The site on the molybdopterin synthase catalytic subunit from Acetobacteraceae poses a problem of mixed chemistry. A helix and its neighbouring strands and loops place aromatic and aliphatic side chains among serines, charged groups and exposed backbone. A binder, here an antibody Fv, has to cover the greasy parts without leaving the polar ones buried and unpaired.

Target sequence: MSRFLIADRAVDIGALRETLLKPEAGGFCTFEGWVRQTNDGRLVSAIEYEAFASLAISEGRSILDEVRERFDITATCAMHRTGYLPVGDLAVWIGVAAPHRDAAFKACRYVIDEIKRRVPIWKREHYVDGQIEWVACHHVG

Starting Fv: VH: EVQLQQSGPELVKPGASVKVSCKASGYPLTGGAIYWVKQNHGESLEWIAYIFLGDGKTFYNQKFQGKATVTLDKSSSTAFMHLNSLTSEDSAVYYCAREKKLATFWGQGTLVTVSA VL: QAVVTQESALTTSPGETVTLTCRSSTGAMADLLYVNWVQEKPDHLFSGLIGVMNVRVPGVPARFSGSLTGDKAVLTITGAQTEDEAIYFCALIYNKLLVFGGGTKLTVL

This is the structural model for those sequences.
């Protein structure tokens, strides 16, 4: 039960969390990546995310399969947003349920680190003064 | 909406090279990927390569390494595929395609004919 | 290395529901994986039909739908029409490789 989602609009995180709650789990670890107010000392109003979704889902699923093989967990799910996200919006969500906390923490860390390294998602900052800096587009690929 | 316009048909001699263009209209090439596909006589499709529009990274089907080179010109919103050392086996229709908002969009195809 | 398998040909009639299937040699097309479906009409005219998460491409008629069941991706045409006569390819990415099926030629008589 591994799901990696690319979402072009806000997602009901509570619903995703409910799919991971199982009686055999004693711990749950989550990571939330939010759009920050600053980037390299400059004030950001929003980040725009774009993905090669076909590859992103394939790579994301592989990450979740790896984490189930390497760690004693019961369930995991991850989601990455695409589109225009104002400051404070949730860009990435990860949930890991496990019998014990150590596996939950380690697995959650593995998932976010591998997403940043492997999943083809790019970003472009929108700055407070209305400047859209296309040269500041960044990616994780 | 998103449209990919490819360059016209090419008739070339063995050993020559061709460069196929793929111009995106309506949207700049800012993120996601463009990929290239060969359709052989007999209808099979083979993936050649994709290029990530955000950073220009490429990834090739091993079968086409050394044969195809894909590039991107962001200023003109145009992707290119260069095929070298052409033989009759390279005669095919070549397509560019783009994934945008969970959907795929295809160019109209470019017929390449290699004739002795 | 993945091989993607489709029926080579199917025949249907206007108004009938027809299903096209797509299998991967790597085994299960888990219900969390997806395929893209592409239609080729005469003169090499390709159009996307079903994309990521079985989302219908804008402008594609509602009679087209995609699903994943067990080890198969399925394209369903509910109430086939004569203009649906075409070749249908599925495609997926496995291990960073984009792989196409051999295509299914659908005849609508």
């Amino acid at each position: 039960m591994s799901r990696f989602l690319i979402a072009d609009r806000a997602v009901d995180i509570g619903a995703l969390r409910e799919t991971l709650l199982k009686p055999e789990a004693g711990g749950f670890c989550t990571f939330e990546g939010w759009v920050r107010q600053t980037n390299d000392g400059r004030l950001v109003s929003a980040i725009e995310y774009e993905a090669f979704a076909s590859l992103a889902i394939s790579e994301g699923r592989s990450i979740l399969d790896e984490v189930r093989e390497r760690f004693d967990i019961t369930a995991t799910c991850a989601m990455h947003r695409t589109g225009y996200l104002p400051v404070g919006d949730l860009a990435v969500w990860i949930g890991v349920a496990a019998p014990h906390r150590d596996a939950a923490f380690k697995a959650c860390r593995y998932v976010i680190d591998e997403i940043k390294r492997r999943v083809p998602i790019w970003k472009r900052e929108h700055y407070v003064d209305g400047q859209i800096e296309w040269v500041a587009c960044h990616h994780v690929g | 909406e998103v449209q990919l316009q490819q360059s016209g048909p090419e008739l070339v001699k063995p050993g020559a090279s061709v460069k196929v263009s793929c111009k995106a209209s309506g949207y700049p090439l800012t993120g996601g990927a463009i990929y290239w596909v060969k359709q052989n006589h007999g209808e099979s499709l083979e993936w050649i390569a994709y290029i990530f529009l955000g950073d220009g990274k490429t990834f090739y089907n091993q079968k086409f390494q050394g044969k195809a080179t894909v590039t991107l010109d962001k200023s003109s919103s145009t992707a290119f595929m260069h095929l070298n050392s052409l033989t009759s086996e390279d005669s095919a229709v070549y397509y560019c395609a783009r994934e945008k908002k969970l959907a795929t969009f295809w160019g109209q195809g470019t017929l390449v004919t290699v004739s002795a | 290395q993945a091989v993607v398998t489709q029926e080579s040909a199917l025949t249907t009639s206007p108004g009938e529901t027809v299903t096209l299937t797509c299998r991967s040699s790597t085994g299960a097309m888990a219900d969390l994986l997806y395929v893209n479906w592409v239609q080729e009409k005469p003169d090499h005219l390709f159009s996307g039909l079903i994309g990521v998460m079985n989302v219908r491409v804008p402008g594609v008629p509602a009679r087209f739908s995609g699903s994943l069941t067990g080890d198969k991706a399925v394209l369903t045409i509910t109430g086939a029409q004569t203009e649906d006569e075409a070749i249908y390819f599925c495609a997926l990415i496995y291990n960073k490789l984009l792989v196409f099926g051999g295509g299914t030629k659908l005849t609508v008589l």

Every structure here is predicted, and every binding outcome is computed from those structures rather than measured. Binder residues carry HC or LC for the heavy or light chain, and residues without a prefix belong to the target. Numbering is sequential along each chain.

In the starting model, HC A33, HC Y35, HC Y50 and HC F52 gather around the target's F52. HC E99 hydrogen-bonds to the start of the helix at A53 and S54, while the light chain lies along the turns that follow.

The first mutant combines LC L33Y and LC Y34A. The leucine has no stable partner, and the tyrosine rests against S54 and I57. As a result of the pair, predicted affinity is gained, and this becomes the working design. LC Y33 grazes R3 and I57, while LC A34 keeps the I57 contact. Moving the ring along by one position may fit the helix better, though neither change is tested alone.

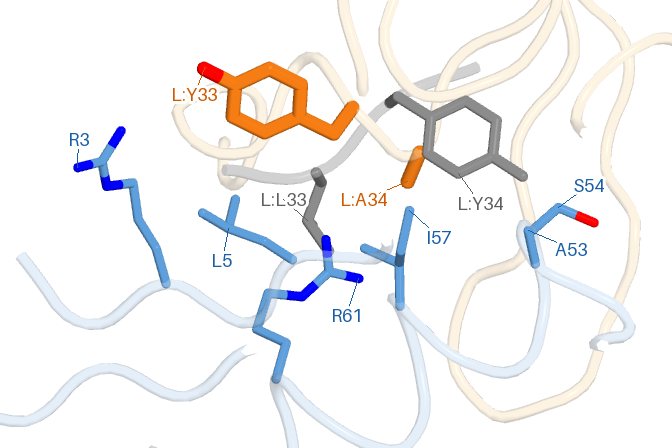
LC L33Y and LC Y34A near R3, S54 and I57, with old side chains gray, new ones orange and target residues blue. Here and below, any dashes link polar atoms that lie close in one sampled model; the description keeps to bonds found in a majority of the models.

HC G32S and HC G54P replace glycines, the first lightly touching E50, A51, F52 and W122, the second only brushing W122. With both applied, binding is predicted to go up, and both are carried forward. The serine hydrogen-bonds to the A51 backbone and the proline lies against W122, although HC Y35 leaves F52. The new contacts may help, as may the stiffening of loops that lose a glycine.

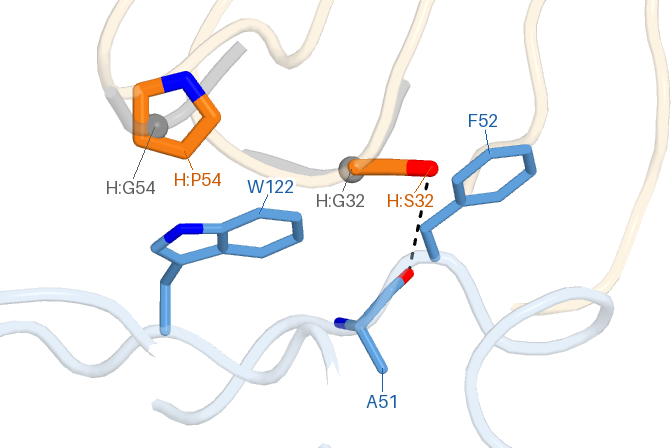
HC G32S and HC G54P beside A51, F52 and W122.

HC T30Y comes with HC Y50T. The original threonine hydrogen-bonds to R124 and touches W134, and the original tyrosine covers F52 and L55. The pair seems to diminish predicted affinity sharply and is dropped. HC Y30 keeps W134 without the R124 bond, and HC T50 reaches only F52. Either the lost bond or the poorer cover of L55 could be responsible.

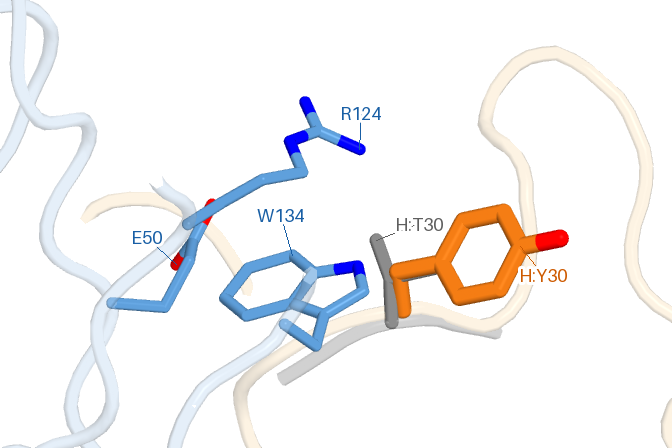
HC T30Y with E50, R124 and W134.

HC A33D changes an alanine that sits against F52, and LC D31Q an aspartate at the edge of R61. The binder bearing both falls far below the working design in the predictions and is set aside. It cannot be placed reliably on the target, so its contacts are unknown. Putting a carboxylate against a phenyl ring is a plausible cost, since the charge would shed water without gaining a partner.

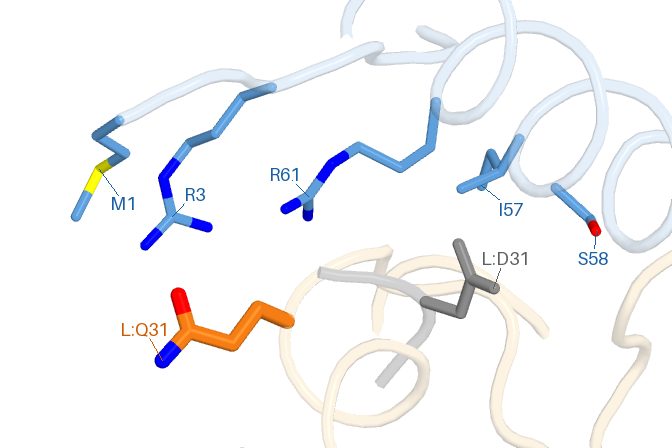
LC D31Q, laid onto the working design's pose, near R3, I57 and R61.

HC Y50N and LC D31V replace the tyrosine over F52 and L55 and the same aspartate near R61. For this binder, the combination greatly hinders modelled binding, and neither change stays. The model finds no dependable binding position. Loss of aromatic cover is a reasonable suspect, but this mutant cannot separate it from the valine's effect.

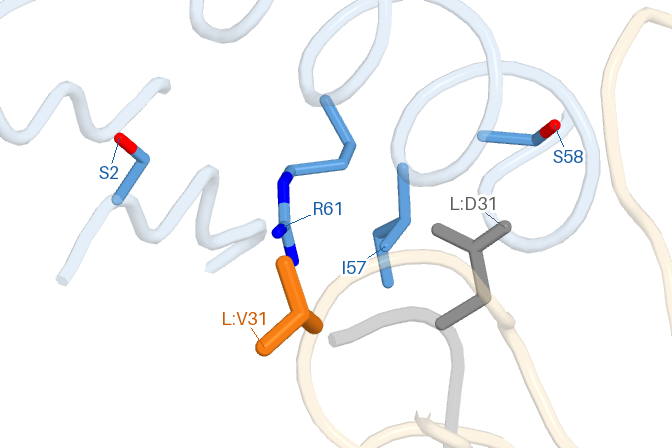
LC D31V, superimposed on the working design's pose, near I57, S58 and R61.

HC F52M alone replaces a ring that contacts the target's F52, L55, W122 and H139. The result is a gain in predicted affinity, and methionine enters the working design. It settles against P120 and W122. A flexible, nonpolar chain probably follows this surface better than a rigid ring does, so fit may matter more than breadth of contact.

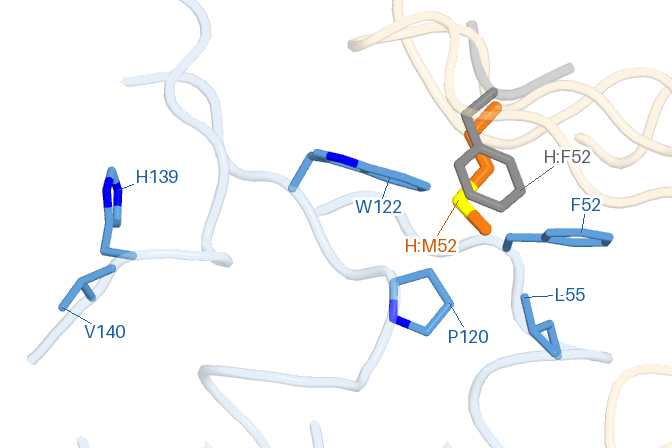
HC F52M among the target's F52, L55, P120, W122 and H139.

HC T30W and HC D55M alter a threonine resting on W134 and an aspartate that skims W122. If they are applied, binding is expected to go down, so the working design stands. The tryptophan still touches only W134, and the methionine finds no lasting partner. HC S32 loses its bond to A51 and LC Y33 its packing against R3, suggesting that the added bulk shifts the Fv.

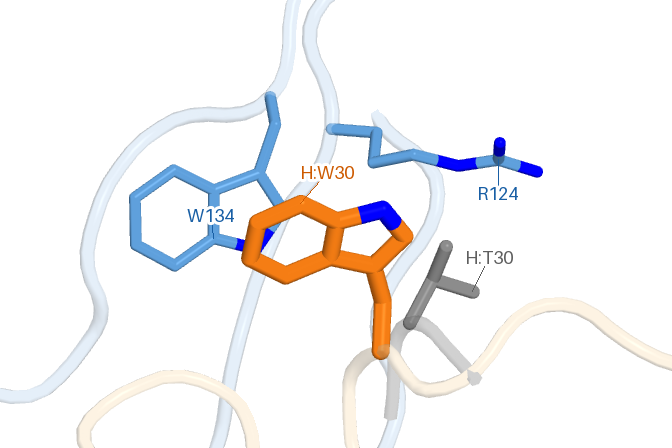
HC T30W beside R124 and W134.

HC K100Y replaces the lysine that forms a salt bridge with E50, and HC L102F the leucine lying on I6 and D8. Together they seem to leave predicted affinity about intact, and they are not adopted. The tyrosine makes no consistent contact, while the phenylalanine keeps I6 and D8 and adds A53. HC T30 picks up a hydrogen bond to E50, but the A51 bond and some light-chain packing disappear. Gains may offset losses, or the salt bridge may be worth little.

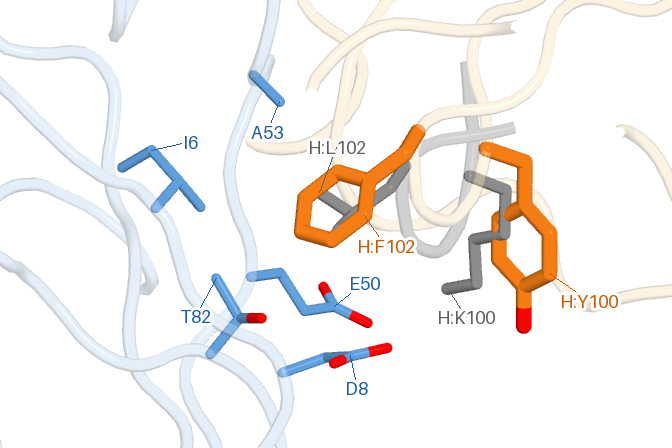
HC K100Y and HC L102F with I6, D8, E50 and A53.

HC S32R exchanges the serine bonded to the A51 backbone for a long cation. This mutant underperforms the working design in predicted binding and is discarded. The arginine spreads over E50, A51, F52, W122 and W134 and pairs with E50, but HC K100 loses that same salt bridge. Despite new hydrogen bonds to S54, packing is lost between HC Y50 and L55 and between LC I93 and S58. The arginine apparently wins its room at the expense of existing interactions.

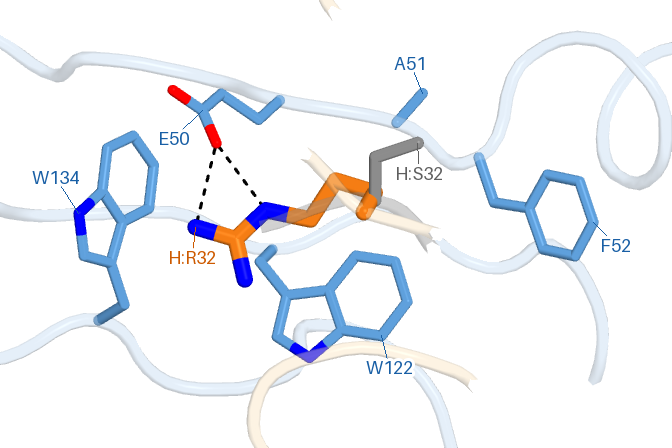
HC S32R with E50, A51, F52, W122 and W134.

HC M52A and LC K96N shorten the methionine on P120 and W122 and the lysine alongside E59. For this binder, the pair severely hinders computed binding and is not kept. The alanine touches only the target's F52, the asparagine merely brushes L55, S58 and E59, and the A51 bond is lost. Withdrawing from P120 and W122 is a likely cost, though removing a positive charge near E59 may also matter.

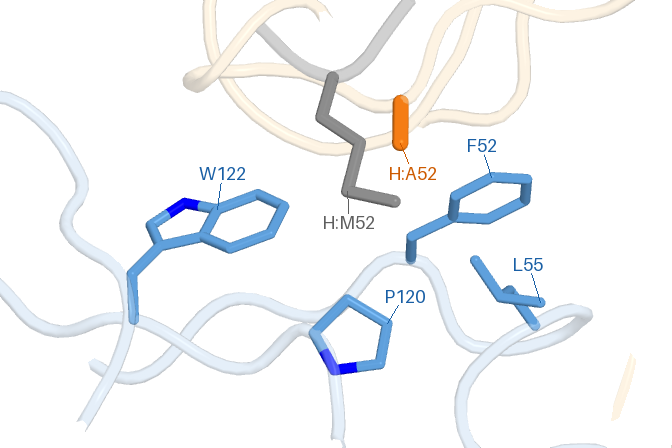
HC M52A with the target's F52, L55, P120 and W122.

HC S32G returns the serine that bonds to A51 to glycine, while HC I34M changes a residue with no regular target contact. Predicted affinity is neither clearly gained nor lost, and the working design is unchanged. The glycine only grazes E50, A51 and W122, and the methionine stays out of the interface. The serine's bond thus looks dispensable, which hints, without proving, that HC G54P matters more in their shared gain.

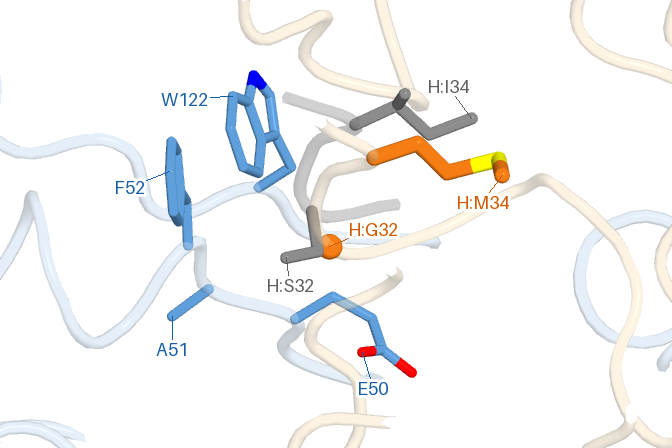
HC S32G and HC I34M near E50, A51, F52 and W122.

HC Y50N now appears alone, replacing the ring over F52 and L55. With this change, predicted binding goes down steeply, so the tyrosine stays. The asparagine scarcely reaches F52 and misses L55, and HC S32 loses its A51 bond. A short, polar amide probably cannot cover this hydrophobic patch. That could also account for the earlier result with LC D31V, whose own effect remains unknown.

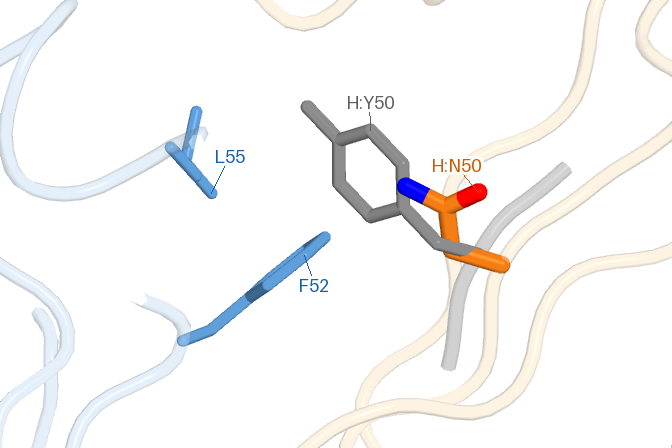
HC Y50N beside F52 and L55.

HC L102F returns with LC A30Y, replacing the leucine on I6 and D8 and an alanine against R61. Modelled affinity seems essentially unchanged, and neither is retained. The phenylalanine again adds A53, and the tyrosine contacts M1 and R61, hydrogen-bonding to the latter. LC N36 also bonds to S54, but LC Y33 stops packing against R3 and LC A34 against I57. The larger rings appear to trade one set of contacts for another.

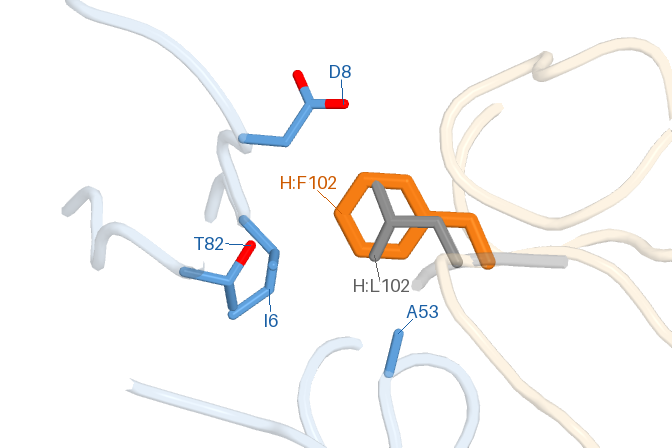
HC L102F with I6, D8, A53 and T82.

HC Y50H and HC K100E change the tyrosine covering F52 and L55 and the lysine paired with E50. The binder bearing them is predicted to underperform the working design and goes no further. Histidine holds F52 but not L55, and glutamate has no settled contact. Both the smaller ring and a like charge near E50 could contribute.

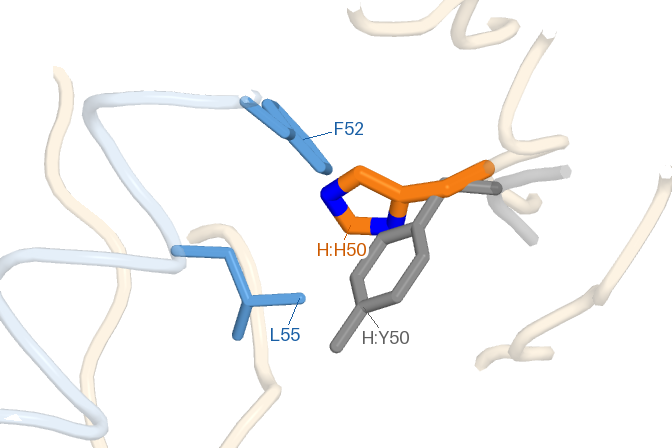
HC Y50H next to F52 and L55.

HC Y50M replaces the same tyrosine over F52 and L55, and LC Y33S replaces one that by now hydrogen-bonds to R3 and lies against R3 and L5. Together they strongly hinder predicted binding and are rejected. Methionine reaches only F52, and serine just skims I57. New light-chain contacts form with I57 and R61, but LC I93 lets go of S58 and the A51 bond disappears. The loss of either ring may explain the drop.

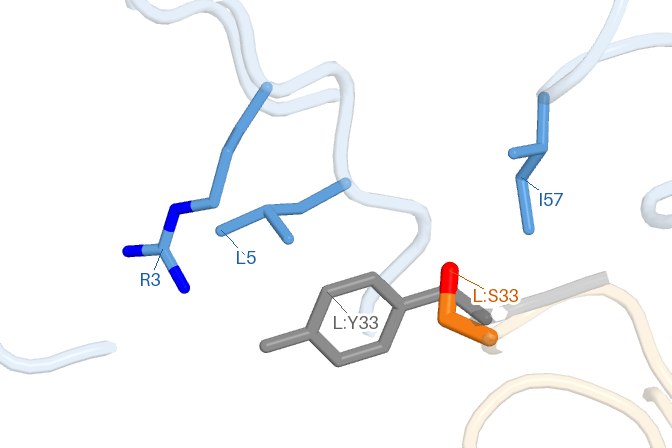
LC Y33S with R3, L5 and I57.

The best design overall carries LC L33Y, LC Y34A, HC G32S, HC G54P and HC F52M. It is predicted to bind far better than the start, and its interface is modelled with confidence.

Final Fv: VH: EVQLQQSGPELVKPGASVKVSCKASGYPLTGSAIYWVKQNHGESLEWIAYIMLPDGKTFYNQKFQGKATVTLDKSSSTAFMHLNSLTSEDSAVYYCAREKKLATFWGQGTLVTVSA VL: QAVVTQESALTTSPGETVTLTCRSSTGAMADLYAVNWVQEKPDHLFSGLIGVMNVRVPGVPARFSGSLTGDKAVLTITGAQTEDEAIYFCALIYNKLLVFGGGTKLTVL

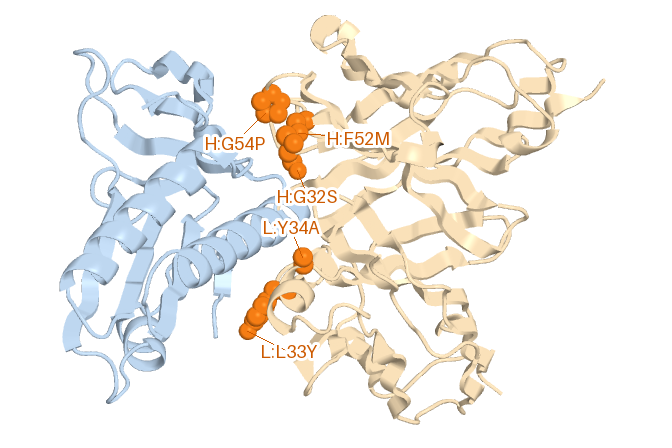
The final complex, with the target pale blue, the binder pale orange and side chains that differ from the start as orange spheres.

The predictions favor, above all, nonpolar cover for F52 and L55, supplied by HC Y50 and LC I93, with the small HC A33 against F52. Every mutant that replaces HC Y50 fares worse, and none of the replacements that can be placed reaches L55, although only asparagine is tested alone. Next to that patch, P120 and W122 suit the flexible HC M52, with HC P54 alongside. On the light chain, the favored pairing is an aromatic LC Y33 toward R3 and L5 and a small LC A34 against the helix.

Polar groups find partners around this core: HC E99 at A53 and S54, the LC I93 backbone at S58, HC K100 at E50 and HC S32 at A51. The first two residues are never varied, and the last two can be replaced without evident predicted cost in certain pairings. The models argue against arginine at HC position 32 and, less certainly because the changes come in pairs, against large rings at HC position 30, acids at HC positions 33 and 100, and shortening HC M52 or LC K96. Extra contacts at the rim bring no predicted benefit when they displace ones already in place.